Side-chain edits in a nanobody against UPF0102 protein A2907_02815

The surface that this nanobody covers on UPF0102 protein A2907_02815, from the Parcubacteria group, combines a helical face, an exposed strand edge and the N-terminal loop. All structures and effects on binding described here are computed, not measured, and may be mistaken.

Target sequence: MDNITTGKYGENLATEFLMKKGYRILERNFKKPWGELDIIAEHGSDIIFIEVKTQNKDNRFFIKPEENITPFKKKQLIKSAGGYLAFKRRLDNKWRIDVIAVELSVGGISDIRHIENAVTE

Starting nanobody (VHH): QVQLVESGGGLVQAGGSLRLSCAASGFDSSDYKFRWYRQAPGKEREWVAAIRGSDGSTYYADSVKGRFTISRDNAKNTVYLQMNSLKPEDTAVYYCNVGVSIDSNIMRLYWGQGTQVTVSA

Modelled complex:
Amino acid sequence: MDNITTGKYGENLATEFLMKKGYRILERNFKKPWGELDIIAEHGSDIIFIEVKTQNKDNRFFIKPEENITPFKKKQLIKSAGGYLAFKRRLDNKWRIDVIAVELSVGGISDIRHIENAVTE
Amino acid sequence: QVQLVESGGGLVQAGGSLRLSCAASGFDSSDYKFRWYRQAPGKEREWVAAIRGSDGSTYYADSVKGRFTISRDNAKNTVYLQMNSLKPEDTAVYYCNVGVSIDSNIMRLYWGQGTQVTVSA
Repeated sequence: MDNITTGKYGENLATEFLMKKGYRILERNFKKPWGELDIIAEHGSDIIFIEVKTQNKDNRFFIKPEENITPFKKKQLIKSAGGYLAFKRRLDNKWRIDVIAVELSVGGISDIRHIENAVTE
Repeated sequence: QVQLVESGGGLVQAGGSLRLSCAASGFDSSDYKFRWYRQAPGKEREWVAAIRGSDGSTYYADSVKGRFTISRDNAKNTVYLQMNSLKPEDTAVYYCNVGVSIDSNIMRLYWGQGTQVTVSA
């Protein structure tokens, strides 16, 4: 399994996985001067912001995606989530930031992992 | 353990037909969505068709709609792709894919090795 473009393909699979779990997709690739968000979904009354991260599982320096988010990136994601809620007038909704890891191996994409509430504070 | 094995590829003249098979083993496949993808030399892998295990719903890329039919034989754990009115642009390696939920937060992707389809002018 070669020549798979992991960025767009991985995001499409993450979307499919979320929908199978009963999430409703609100936005993909939301971009504004004040922030960017990969996937924004609704589950029940909660707004879920999803960061999609591609990781090579066969790399001997592999670090789990939730352990590899810098404090700067966490701050940017929280700022972008707040901006989205204000922009859409949904500040009263409960919300969280999740990570979906798209893990690669020798044969291409092997696992899609959903890490709920991976980014806090 | 989990295996997907494609077969039925070959050389065919334009206007001809082929039937691809994807034999699945090593898991209960009744609930899962199976997909056919294809990849021409130097191009990105593209989705072709899907069949949803739960209700048998079928989906097709615009480029193959009306010419290709995906189907499933649950007794044989086999998914088929009937390809009619073949064109030279259908030339590619065809791959079968399934995403299997191994828990509520992990979907594992399995791919076959692929089968070559060559359509001569």

Residues are numbered sequentially along each chain, not by an antibody scheme. At the outset, the binder's CDR3 runs alongside target S110, I112 and H114, pairing backbone to backbone. K33 and R35 of CDR1 form salt bridges with target E16, while the framework meets target Y9 and the N-terminal loop. Each design edits the template, meaning the best binder so far, and is compared with it.

1. The edit N105H replaces a CDR3 asparagine that hydrogen-bonds to target K21, rests against target H114 and pairs with its backbone. Predicted affinity falls sharply, and the starting template stays. The binder can no longer be placed reliably, so new contacts are unknown. Histidine can form hydrogen bonds, but its ring may not reproduce the geometry of the small amide.

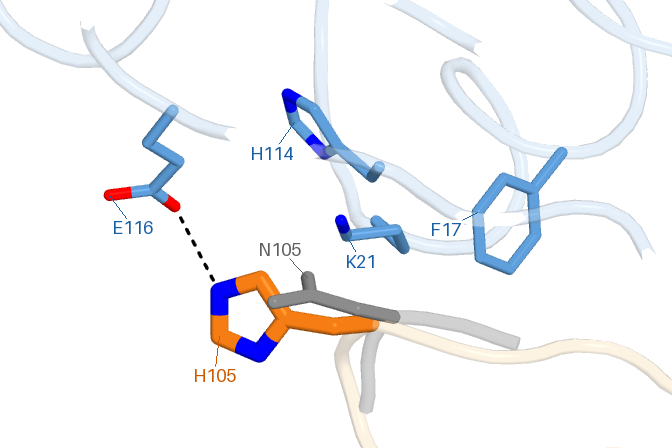
N105H beside target F17, K21, H114 and E116, with the old side chain gray, the new one orange and target residues blue. Throughout, dashed lines are the polar contacts of just the one model drawn; the discussion ignores those that don't recur across predictions.

2. S104K alters the neighboring serine, whose backbone hydrogen-bonds to target K21. The predicted effect is negative, and the edit is dropped. No dependable binding mode emerges. Since the original contact uses the backbone, serine may matter by helping the loop adopt its shape.

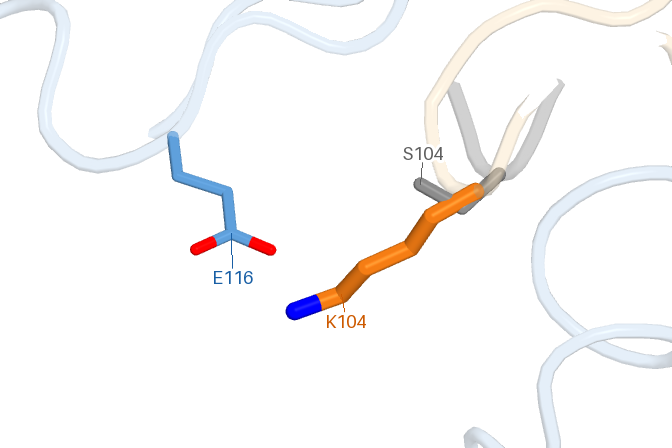
S104K with target E116.

3. S104Q puts a neutral amide at the same position, where serine's backbone meets target K21. This is computed to be unfavorable and is not kept. The docking is again uncertain. Charge alone cannot explain both results, which suggests that long side chains suit this part of the loop poorly.

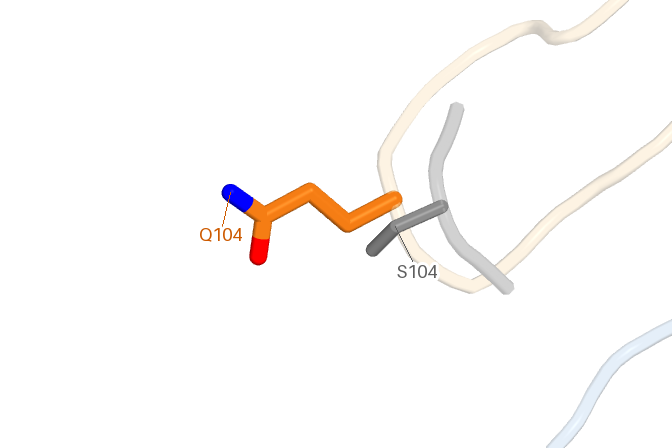
S104Q, with no target residue near enough to be drawn.

4. M107A shortens a CDR3 methionine that lies against target F17 and I112 and pairs with the I112 backbone. The edit is predicted to destabilize the complex, so the template is unchanged. The model gives no trustworthy arrangement of the chains. In this template, alanine may leave too little nonpolar surface against that hydrophobic patch.

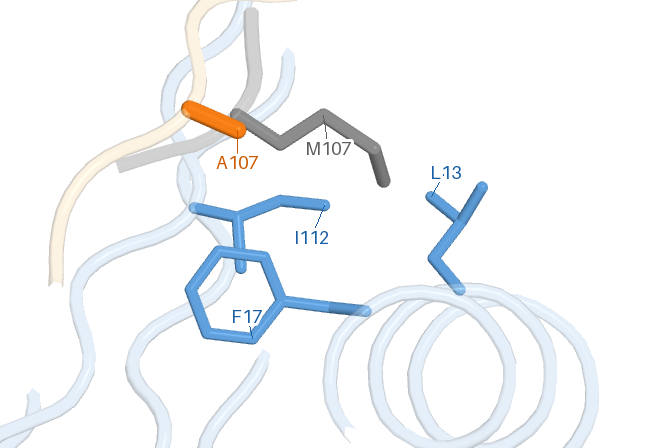
M107A among target L13, F17 and I112.

5. N105T exchanges the asparagine touching target K21 and H114 for threonine. The predicted effect is strongly negative, and asparagine is retained. With the binder's position unresolved, the cause is conjectural: threonine is polar, but its shorter, branched side chain may miss K21 or strain the loop.

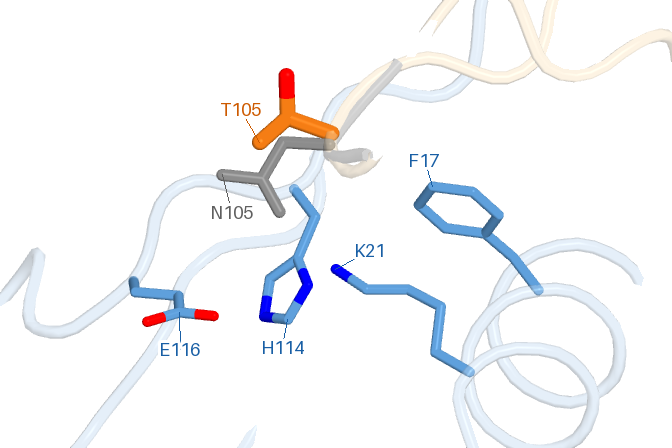
N105T near target F17, K21, H114 and E116.

6. R35L replaces the CDR1 arginine that forms a salt bridge with target E16. Predicted affinity falls, and the edit is discarded. No reliable complex is obtained. Leucine cannot offer the glutamate a countercharge, so loss of the ion pair is the likely cost.

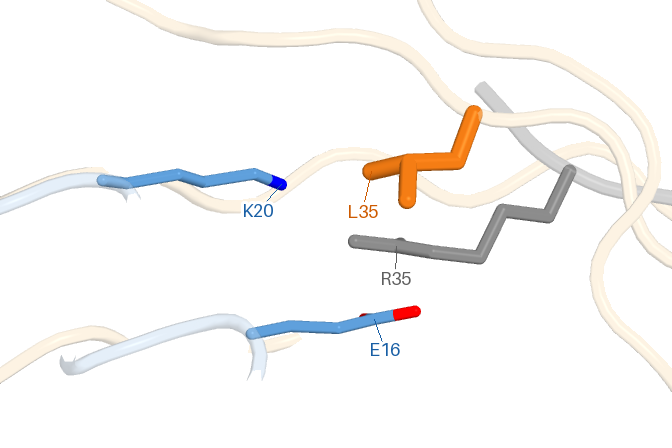
R35L with target E16 and K20.

7. G99L adds a side chain to a CDR3 glycine that has no persistent contact with the target. It is predicted to stabilize the complex, and this design becomes the template. Leucine settles against target E16 and I112, probably filling space between helix and strand. Binder D31 and Y32 now engage target K20, and binder I106 meets target D111. In exchange, binder K33 loses its salt bridge, M107 stops packing against target I112, and binder L109 leaves target I109.

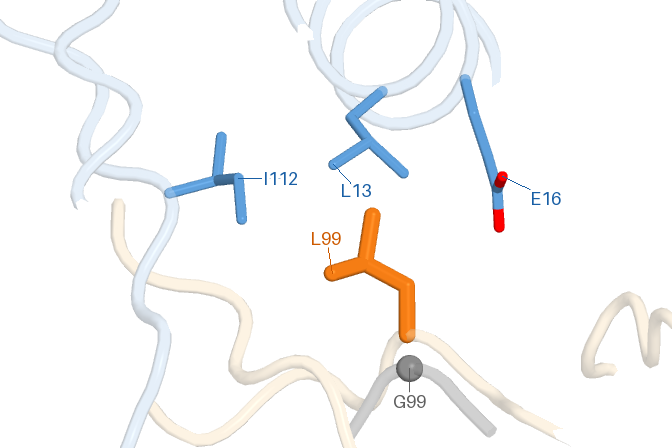
G99L among target L13, E16 and I112.

8. S101Y enlarges a CDR3 serine that only grazes target K20. The change is computed to be unfavorable, leaving the G99L template in place. Tyrosine does contact target F17, K20 and K21, and binder N97 gains a hydrogen bond to target Y9, although binder R108 leaves target I109. These mostly added contacts do not explain the result.

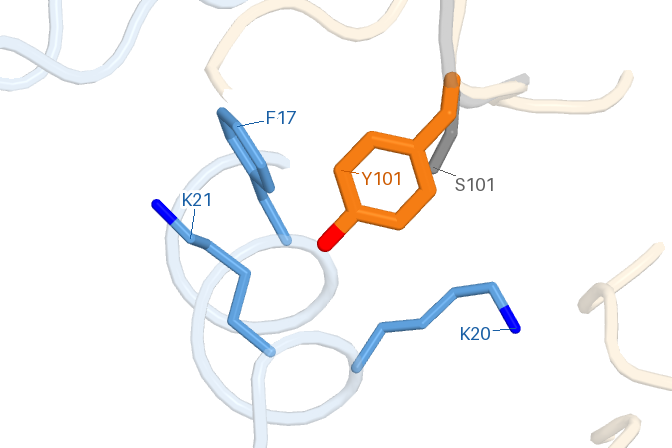
S101Y beside target F17, K20 and K21.

9. N105F places an aromatic ring where asparagine contacts target K21 and H114. It is predicted to destabilize the complex severely and is set aside. The binding geometry becomes indeterminate. Phenylalanine has no side-chain partner to offer K21, and together with histidine and threonine it points to a need for asparagine's particular shape and polarity.

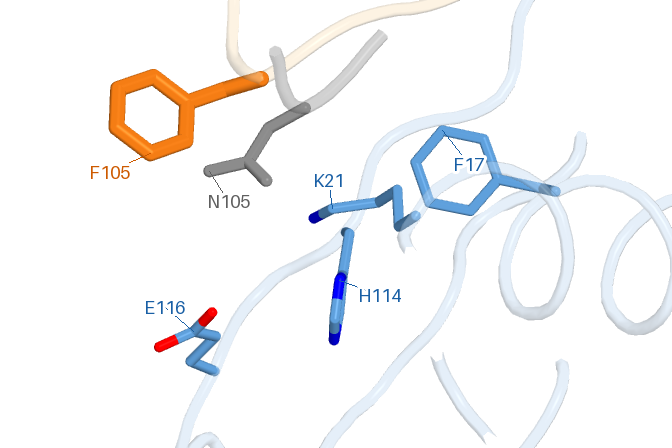
N105F with target F17, K21, H114 and E116.

10. N97L changes an asparagine at the base of CDR3 that lightly brushes target Y9. Predicted affinity falls steeply, and the template stands. The chains find no well-defined fit. Leucine is similar in size but nonpolar, so this position may need hydrogen-bonding ability despite its sparse contact.

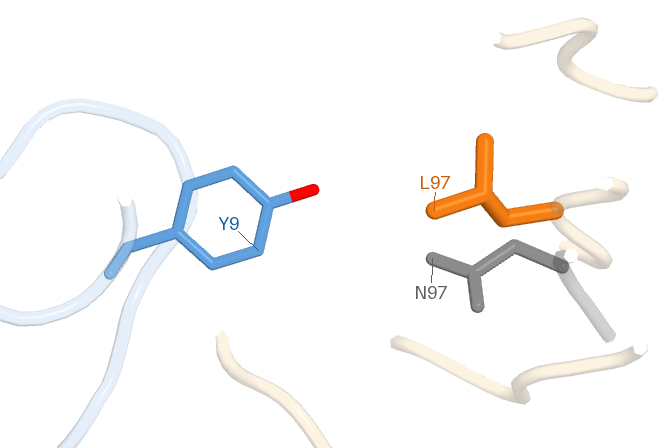
N97L next to target Y9.

11. M107A is now made on the G99L template, where methionine lies against target F17 and K20 and still pairs with the I112 backbone. The predicted effect is positive, making G99L/M107A the template. Alanine keeps the backbone bond and touches target F17 and I112, while binder L99 reaches target L13. Binder I106 and R108 lose some packing against the target strand. The contrast with design 4 suggests that, once leucine occupies the space beside I112, methionine's bulk is unnecessary and a small residue allows a better fit.

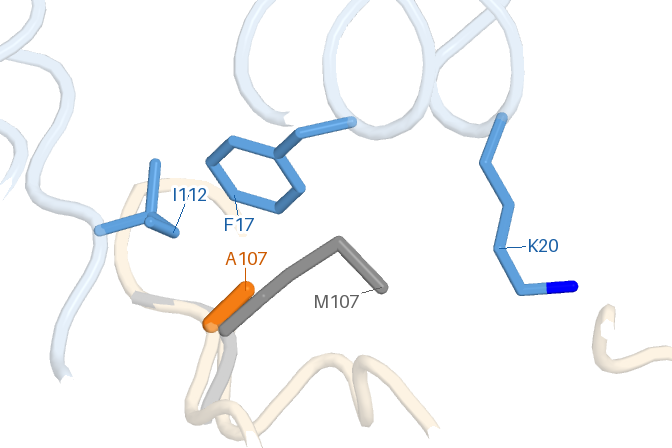
M107A with target F17, K20 and I112.

12. S101Y is applied to G99L/M107A, whose serine makes only glancing contact with target F17 and K20. Here the edit is computed to be highly unfavorable, and serine stays. The ring lies against target F17 and K21, with no contacts changing elsewhere. Again the contacts give no explanation, though tyrosine's bulk may hinder the loop's preferred conformation.

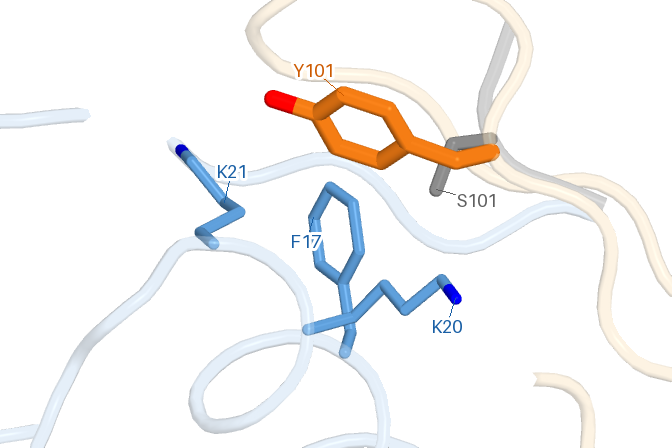
S101Y near target F17, K20 and K21.

13. I106R introduces a charge at a CDR3 isoleucine that skims target F17, I112 and R113. Predicted affinity is essentially unchanged, and the edit is not adopted. Arginine touches the same residues just as lightly, while binder A107 loses its packing against target I112. This side chain is probably exposed enough to accept either chemistry.

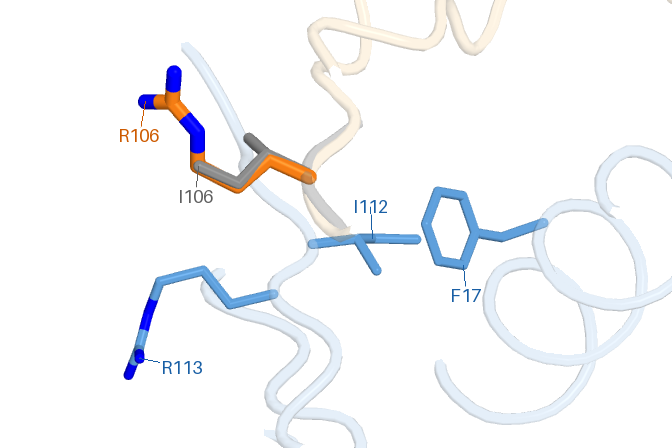
I106R with target F17, I112 and R113.

14. N105H is made on G99L/M107A, where asparagine retains its contacts with target K21 and H114. The predicted effect is markedly negative, so the template holds. As in design 1, the binder's placement is uncertain. The changes at positions 99 and 107 apparently do not relax the need for asparagine.

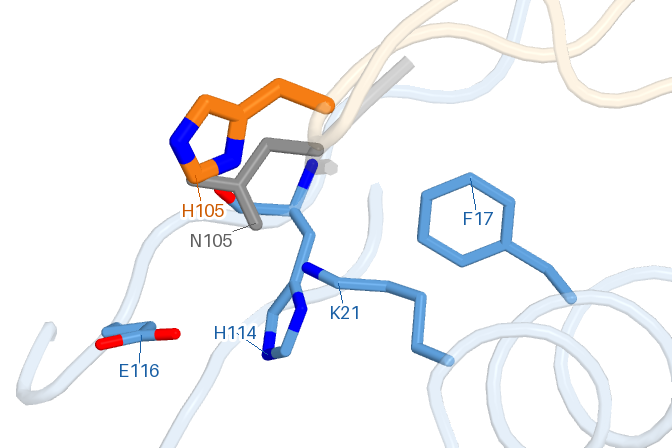
N105H among target F17, K21, H114 and E116.

15. N97Q lengthens by one methylene the asparagine that scarcely reaches target Y9. The edit is computed to be favorable and joins the template. Glutamine hydrogen-bonds to Y9, and binder I106 regains contact with target D111, although binder E44 loses a bond to target N3 and A107 no longer packs against target I112. Considered with N97L, this suggests that the amide is valuable and the extra reach brings it to the tyrosine.

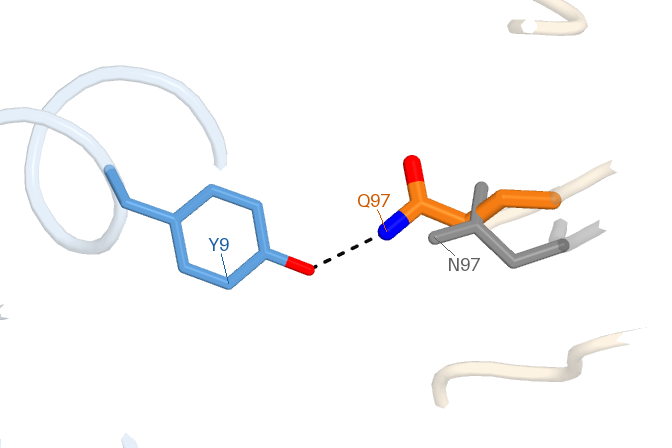
N97Q beside target Y9.

The best design overall is N97Q/G99L/M107A. Its predicted binding is much better than that of the starting nanobody, and its interface is modelled with confidence.

Final sequence: QVQLVESGGGLVQAGGSLRLSCAASGFDSSDYKFRWYRQAPGKEREWVAAIRGSDGSTYYADSVKGRFTISRDNAKNTVYLQMNSLKPEDTAVYYCQVLVSIDSNIARLYWGQGTQVTVSA

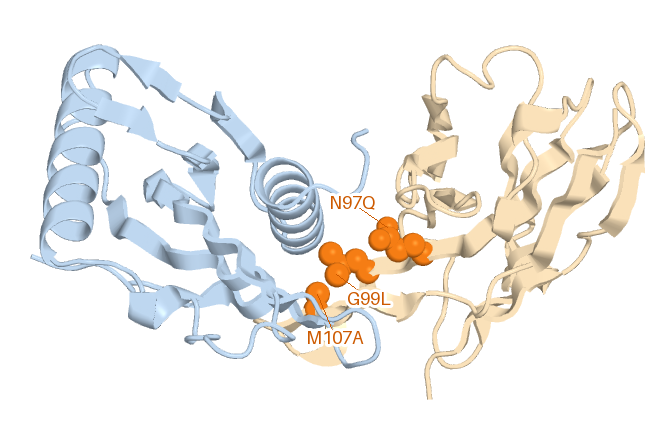
The whole final complex, with the target pale blue, the binder pale orange and side chains that differ from the start as orange spheres.

The predictions favor a binder whose CDR3 pairs with the backbone of target S110, I112 and H114, with leucine at position 99 against target L13, E16 and I112. With that leucine present, alanine is preferred to methionine at position 107, facing target F17. Around this nonpolar center, they favor arginine at 35 for target E16, glutamine at 97 for target Y9, and asparagine at 105 for target K21 and H114. The final model also has binder R108 salt-bridged to target D111, CDR1 against target K20, and framework aromatics against target M1 and I4, although no edit tests these directly. Position 106 accepts isoleucine or arginine. The predictions argue against replacing N105, putting leucine at 35 or 97, lengthening S104, or placing tyrosine at 101, even where it adds contacts.